# Exploring a minibinder against a J domain-containing protein

The target is a J domain-containing protein from Verrucomicrobiota bacterium.

Target sequence: MTDFFAGLRMPARPWLDPDAVKDIYVRLSEALHRQAGSQDELAVLNRAYQVLSNPATRVEHLLSLTGAASGTRRIDPVMGEVFGRVANCLREADLLLGEISVQNSALARALQLQRVHGLQGDLDNLVRELAAQEAQRLEALRELDQVWQHQPADAREALAQVALDLTFLQKWQGQIRERLLRMDEMMG

Starting binder: MTVEEVRALIASLRAQLDAEDASDPAVGYGARAEEYLRVAVELLDGDYEDIKEAFEDEVDEILRRR

Folding the sequences together gives this model.
């Protein structure tokens, strides 16, 4: 099993200072270029940075290094409720964007702009809520990092849950932002 | 993502699907659920066929109880 923490000369722990990860990556990357390092070495370094710079993939990698089977992973009820609202809003956004894209009348397009503004507001509110949920998980990660340093086994299940939640929160924010971008382009 | 995790997320959609069907039954519950399947595939990590199977199983269970 490749140990990406070792590859970036970082401690194997749940929380890492993102600036420290970036600084080490830049230094090692520059050193490889100066030494005409192989493409394999550069690819491994790039992968290590990609994994360790994201808290969700960092924690997943950390847990995989311990070799123990992950415990029960469950969907937090808050995540389920948010999922439903995100799914509904994306469905409505896709329908509206489809209607506007086939509309060539300036009058009809103008009448639909109020509908777009309303949905943009809803999507903005969802992004803010998802960011708040993400911040809560990142704070929990910092607390679990302290538990990890004393008793890794006590943090294992909670870390797996945090990584799962962060993965979804990041993905859903991306999907919403993609629709917001398309709506801005249609408006502009 | 496991089938069980997909079922949990789809179960969270049940109240939304029921409310939408009650307010606009002309669309039909199955057709509305199909719209949500498309978005669920986009929002979830996992194999499309596993997500689709779990989604259809949950929708069938809901419809059977109605």
């Amino acid at each position: 099993m490749t140990d990406f923490f070792a590859g970036l000369r970082m401690p194997a722990r749940p929380w890492l200072d993102p600036d420290a990860v970036k600084d080490i990556y830049v230094r090692l990357s520059e050193a490889l270029h100066r030494q005409a390092g192989s493409q394999d070495e550069l690819a491994v370094l790039n992968r290590a940075y990609q994994v360790l710079s994201n808290p969700a993939t960092r924690v997943e990698h950390l847990l995989s290094l311990t070799g123990a089977a992950s415990g029960t992973r469950r969907i937090d009820p808050v995540m389920g409720e948010v999922f439903g609202r995100v799914a509904n809003c994306l469905r409505e956004a896709d329908l509206l964007l489809g209607e506007i894209s086939v509309q060539n009348s300036a009058l009809a397009r103008a009448l639909q702009l109020q509908r777009v503004h309303g949905l943009q507001g809803d999507l903005d509110n969802l992004v803010r809520e998802l960011a708040a949920q993400e911040a809560q998980r990142l704070e929990a990660l910092r607390e679990l990092d302290q538990v990890w340093q004393h008793q890794p086994a006590d943090a294992r299940e909670a870390l797996a849950q945090v990584a799962l939640d962060l993965t979804f929160l990041q993905k859903w924010q991306g999907q919403i932002r993609e629709r917001l971008l398309r709506m801005d382009e249609m408006m502009g | 993502m496991t089938v069980e995790e997909v079922r949990a997320l789809i179960a969270s959609l049940r109240a939304q699907l029921d409310a939408e069907d009650a307010s606009d039954p002309a669309v039909g519950y199955g057709a509305r659920a199909e719209e949500y399947l498309r978005v669920a595939v986009e929002l979830l990590d996992g194999d499309y066929e596993d997500i689709k199977e779990a989604f259809e199983d949950e929708v069938d269970e809901i419809l059977r109880r109605r």

All structures and binding effects here are model predictions, not experimental findings.

## E5D/A15R/Q16H/L43M

In the binder's first helix, E5 touches target R73 and I75, A15 has no steady contact, and Q16 grazes target N88. L43, in the second helix, sits against target F83, V86, A87, L90, W172 and Q175. Is this mutant a stronger or weaker binder than the starting design?

Result: Stronger, by prediction, and it becomes the parent. D5 and H16 hydrogen-bond to the backbone of target I75 and G84, respectively, while M43 keeps the same hydrophobic neighbours. The added bonds may help, but no replacement can be credited alone.

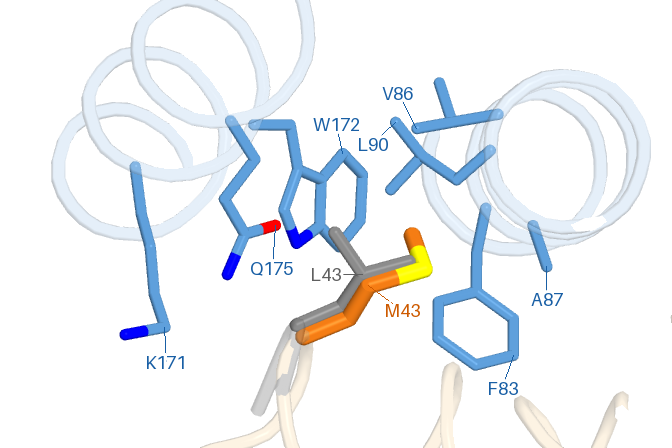
L43M near target F83, L90 and W172, with the old side chain gray, the new one orange and target residues blue. Only one of the repeated predictions is pictured each time, with dashes for its possible hydrogen bonds; the text counts only contacts that most of the models share.

## D5E/S12D/Y36F/E42D

The binder's D5, S12 and Y36 hydrogen-bond to target I75, G80 and N88, respectively, and E42 forms a salt bridge with target R179. Is it fair to claim that this mutant binds better than the parent?

Result: No, it is predicted to bind far worse, and no reliable complex emerges. Losing the tyrosine hydroxyl or putting a charge against the target's backbone could each contribute.

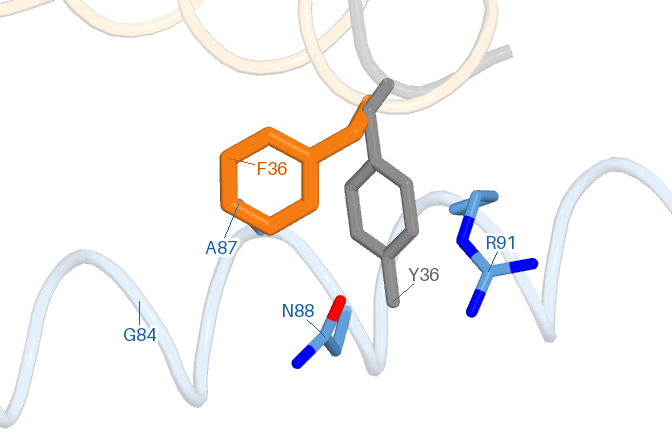
Y36F beside target A87, N88 and R91.

## V41S/G46P

Neither V41, in the binder's second helix, nor G46, in the following loop, steadily touches the target. Would these replacements be worth keeping?

Result: Yes, predicted binding improves, and this is the new parent. Both positions stay out of contact, but the binder's M1 and T2 gain contacts along target T72 to R74. Proline may stiffen the loop, though that is only an inference.

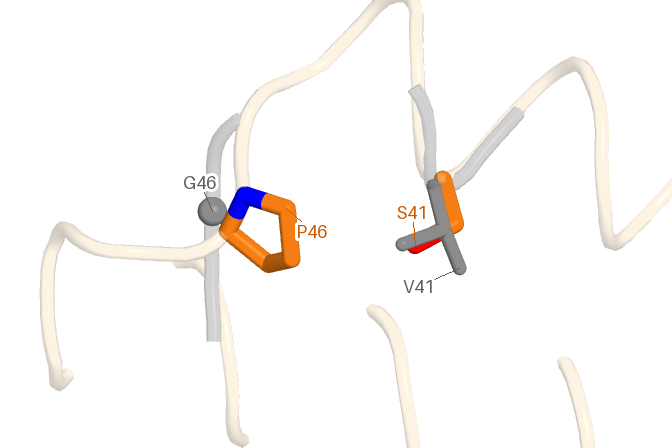
V41S/G46P, with no target residue close enough to draw.

## I10M/E35V/Y36K/E42Q

The binder's I10 has no steady contact, E35 and E42 pair with target R91 and R179, and Y36 lies against target N88 and R91. Do these replacements make a better binder?

Result: No, a far worse one is predicted, with no dependable pose. Removing acids and adding a lysine near the target's arginines is a plausible cause.

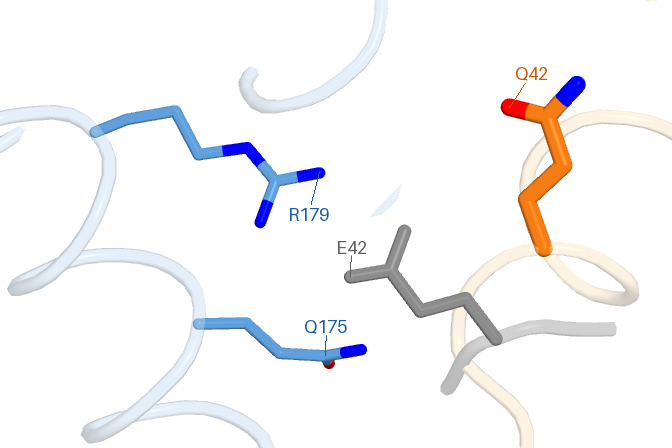
E42Q beside target Q175 and R179.

## A8R/Y48F

The binder's A8, in the first helix, and Y48, in a loop, make no steady target contacts. What is the best estimate: does this mutant strengthen, weaken or preserve binding?

Result: It strengthens binding, by this estimate, and becomes the parent. R8 hydrogen-bonds to the backbone of target I75 and rests on D76, P77 and G80, while F48 stays clear. Arginine's reach may help despite the nearby positive charge of target R74.

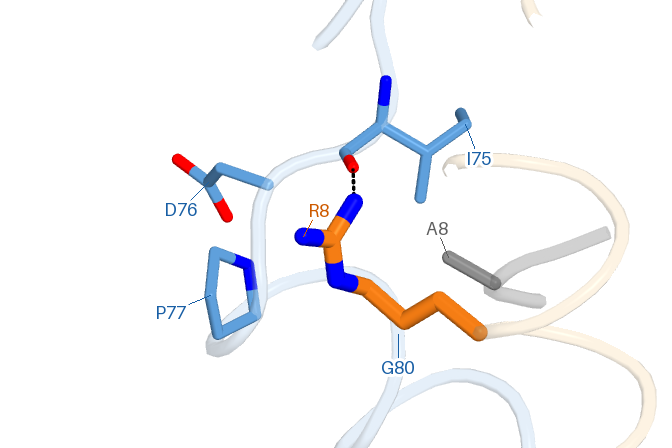
A8R beside target I75, D76, P77 and G80.

## D5E/M43P

The binder's D5 holds target R74 and I75, and M43 fills the hydrophobic patch around target F83 and W172. Which describes this mutant better, a stronger binder or a weaker one?

Result: A much weaker one, by prediction, without a trustworthy pose. Proline probably disturbs the helix and leaves the patch underfilled, though D5E may contribute.

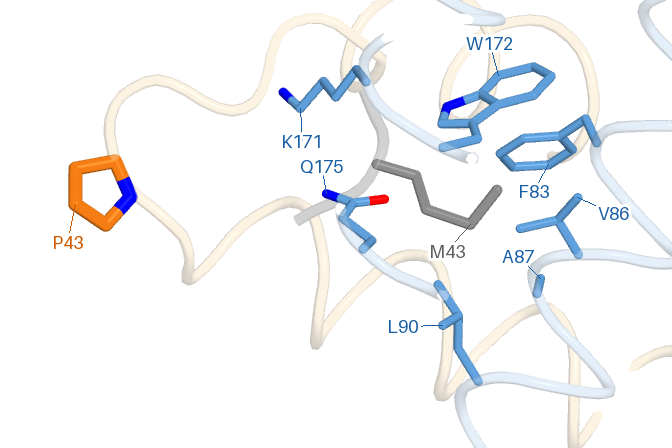
M43P laid onto the parent's pose, near target F83, L90 and W172.

## R8E/R15E

The binder's R8 contacts the target loop around I75, and R15 now forms a salt bridge with target E81. Does the claim that this mutant beats the parent hold?

Result: No, it is predicted to bind worse. Neither glutamate finds a steady partner. Negative charges probably suit the neighbourhood of target D76 and E81 poorly.

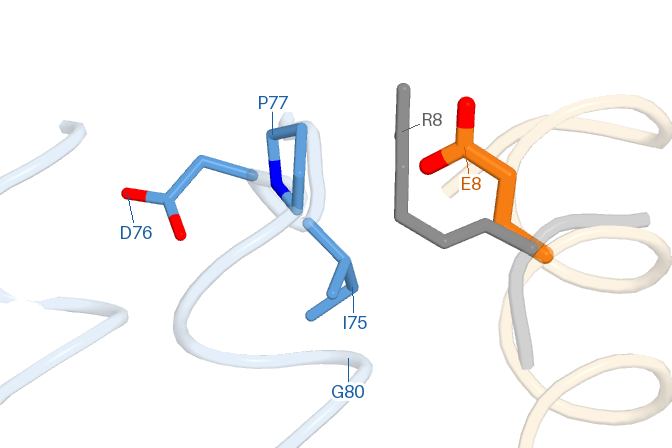
R8E beside target I75, D76, P77 and G80.

## T2S/D5E/R38N/I51L

The binder's T2 and D5 touch target R74, R38 pairs with target D94, and I51 in the third helix meets target F83. If adopted, would these replacements be worth keeping?

Result: No, predicted binding declines sharply. E5 keeps its backbone hydrogen bond but loses the salt bridge to target R74, N38 has no steady partner, and S2 and L51 only brush the target. The losses may add up.

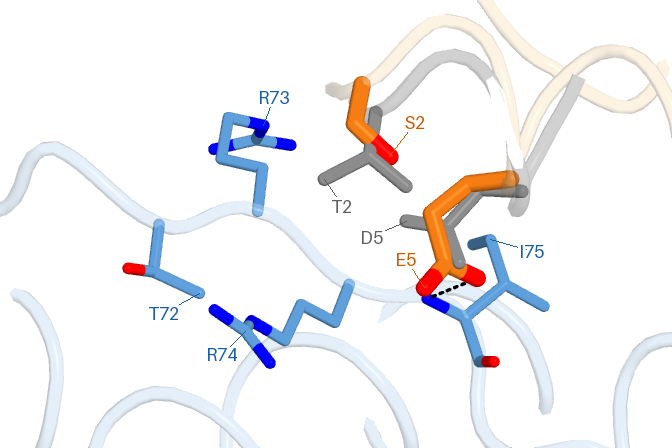
D5E/T2S along target T72, R73, R74 and I75.

## S12L/E35A

The binder's S12 hydrogen-bonds to the backbone of target G80 and G84, and E35 rests on target R91. Does this mutant bind better?

Result: No, far worse in the model. L12 touches target I75 instead, while A35 still meets target R91. The close approach to the glycines probably suits serine, as leucine is bulkier and lacks the hydroxyl.

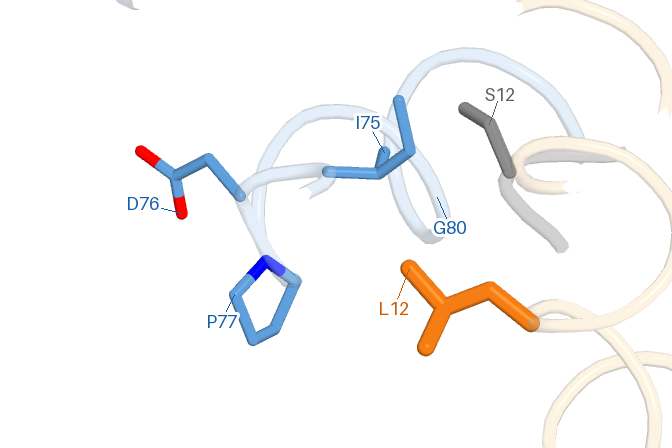
S12L near target I75, P77 and G80, with the old binder laid onto the new pose.

## L13V

L13, in the binder's first helix, lies against target F83. Is valine expected to strengthen, weaken or preserve binding?

Result: It weakens predicted binding greatly. V13 still touches target F83, but the binder's R8 loses its packing. Valine is shorter and less comfortable in a helix, which may loosen the fit.

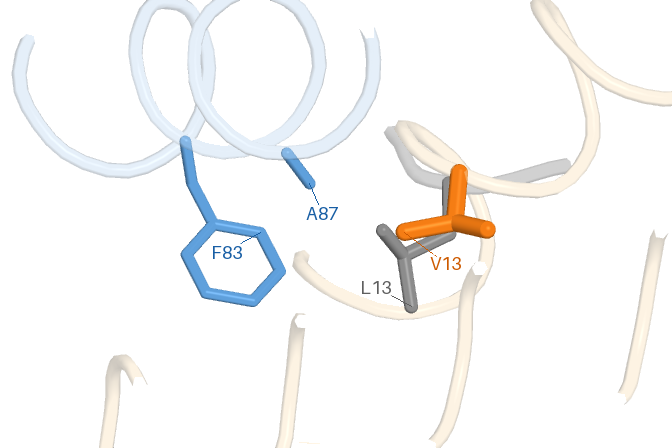
L13V beside target F83 and A87.

## E20Y/I51L

The binder's E20 hydrogen-bonds to target N88 and pairs with R91, while I51 touches target F83. Is this mutant a stronger or weaker binder than the parent?

Result: Far weaker, by prediction. Y20 leans on target R91 without either polar bond, and L51 loses steady contact. The missing charge pair and the lost packing could both matter.

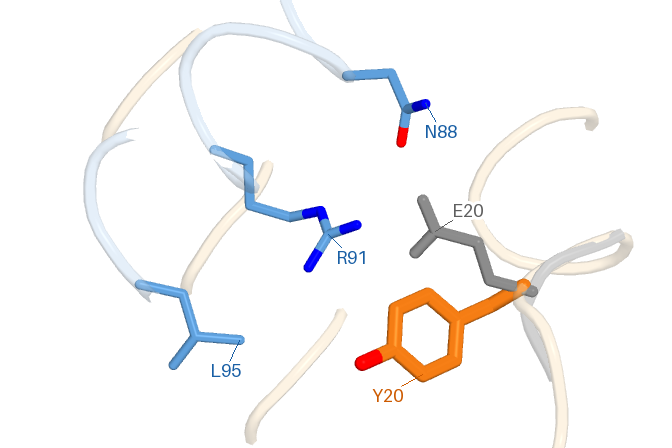
E20Y beside target N88, R91 and L95.

## D5E/Y36P

The binder's D5 grips target R74 and I75, and Y36 covers target A87, N88 and R91. Should we agree that this mutant binds better?

Result: No, it is predicted to bind far worse and has no convincing pose. Proline removes the aromatic ring and likely distorts the second helix. Every mutant carrying D5E fares badly, but none isolates it.

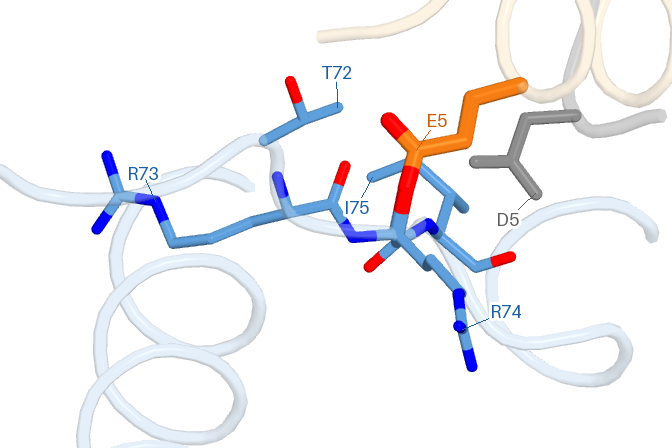
D5E beside target R73, R74 and I75.

## A40V/E42D

In the binder's second helix, A40 touches target F83, and E42 reaches target R179. Are these replacements worth adopting?

Result: No, predicted binding falls steeply. V40 still meets target F83, and D42 keeps its backbone hydrogen bonds to target K171 and Q175 but loses the salt bridge. Aspartate seems too short, and valine may crowd its site.

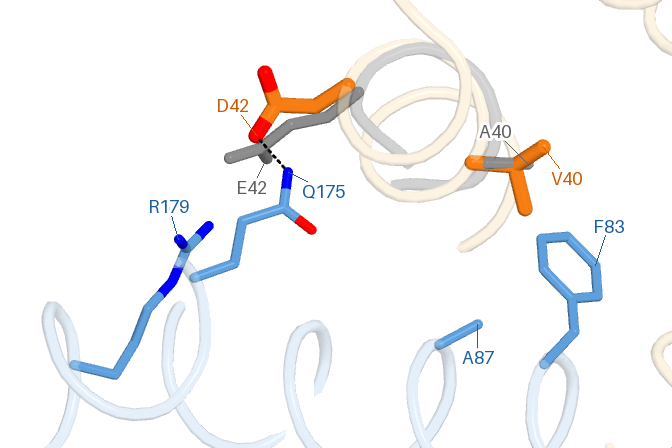
E42D/A40V near target F83, A87, Q175 and R179.

## L13N/V39I/M43R/D47N

The binder's L13, V39 and M43 together cover target F83, A87 and L90, while D47 pairs with target R73. Do these replacements improve the binder?

Result: No, it is predicted to be far worse, with no credible complex. Putting asparagine and arginine into a hydrophobic patch is a likely cause.

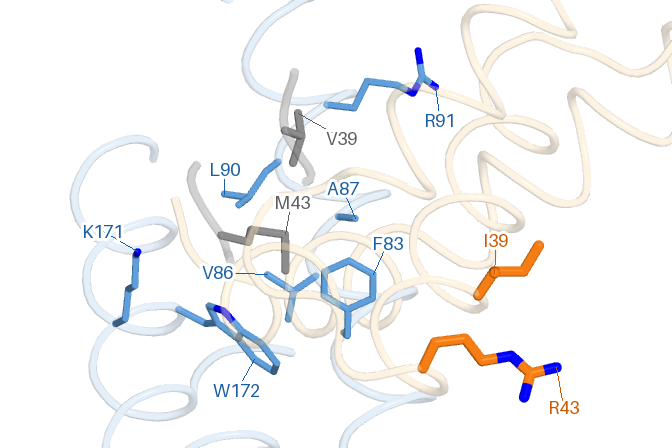
M43R/V39I laid onto the parent's pose, near target F83, L90, R91 and W172.

## A40G

The methyl group of the binder's A40 rests on target F83. By the best estimate, does glycine strengthen, weaken or preserve binding?

Result: It weakens binding, by this estimate. G40 hardly reaches target F83. Alanine probably fills a small gap and steadies the helix.

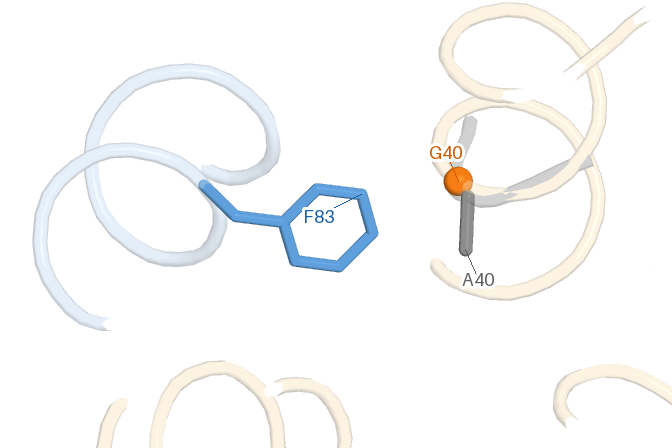
A40G beside target F83.

## E49P

E49, at the start of the binder's third helix, has no steady target contact. Does proline give a stronger or a weaker binder?

Result: A stronger one, by prediction, and it is kept. P49 stays out of contact, but the binder's D47 gains a salt bridge with target K171 and F48 meets target L164, while R8 loses some packing. Proline is often tolerated at a helix start and may organize the preceding loop.

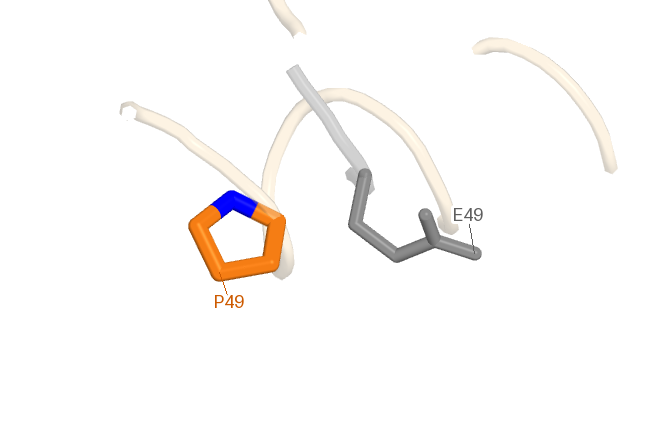
E49P, with the old binder laid onto the new pose and no target residue close enough to draw.

## What does this target want from a binder?

The best design carries E5D/A8R/A15R/Q16H/V41S/L43M/G46P/Y48F/E49P. It is predicted to bind far better than the start, with a confidently modelled interface.

Final binder: MTVEDVRRLIASLRRHLDAEDASDPAVGYGARAEEYLRVASEMLDPDFPDIKEAFEDEVDEILRRR

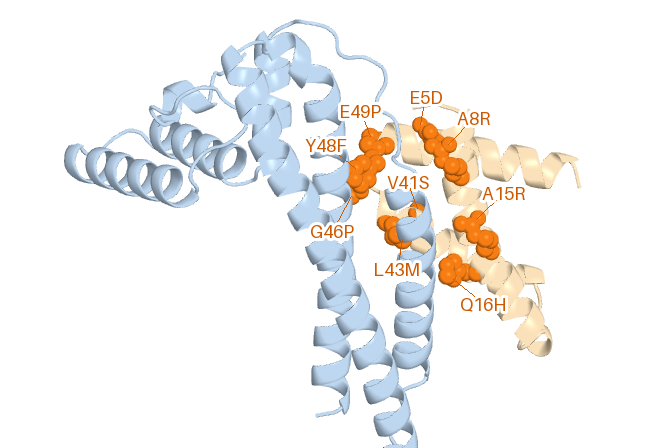
The final complex, with the target pale blue, the binder pale orange and side chains that differ from the start as orange spheres.

The predictions favor a closely fitted hydrophobic centre over target F83, A87, L90 and W172, supplied by the binder's L9, L13, V39, A40, M43 and L44. Single replacements support leucine at 13 and alanine at 40.

Around that centre, they favor matched charges, though this evidence comes from combined replacements. The binder's D5, E20 and E35, and E42 pair with target R74, R91 and R179, respectively, while its R15 and R38 meet target E81 and D94. The binder's R8 and small S12 hydrogen-bond to target backbone, and Y36 offers a ring and hydroxyl to target N88 and R91.

Prolines at binder positions 46 and 49 accompany predicted gains without touching the target. The predictions disfavor mutants with proline within the second helix, polar side chains in the hydrophobic centre, or shortened, neutralized or reversed charges at the salt bridges.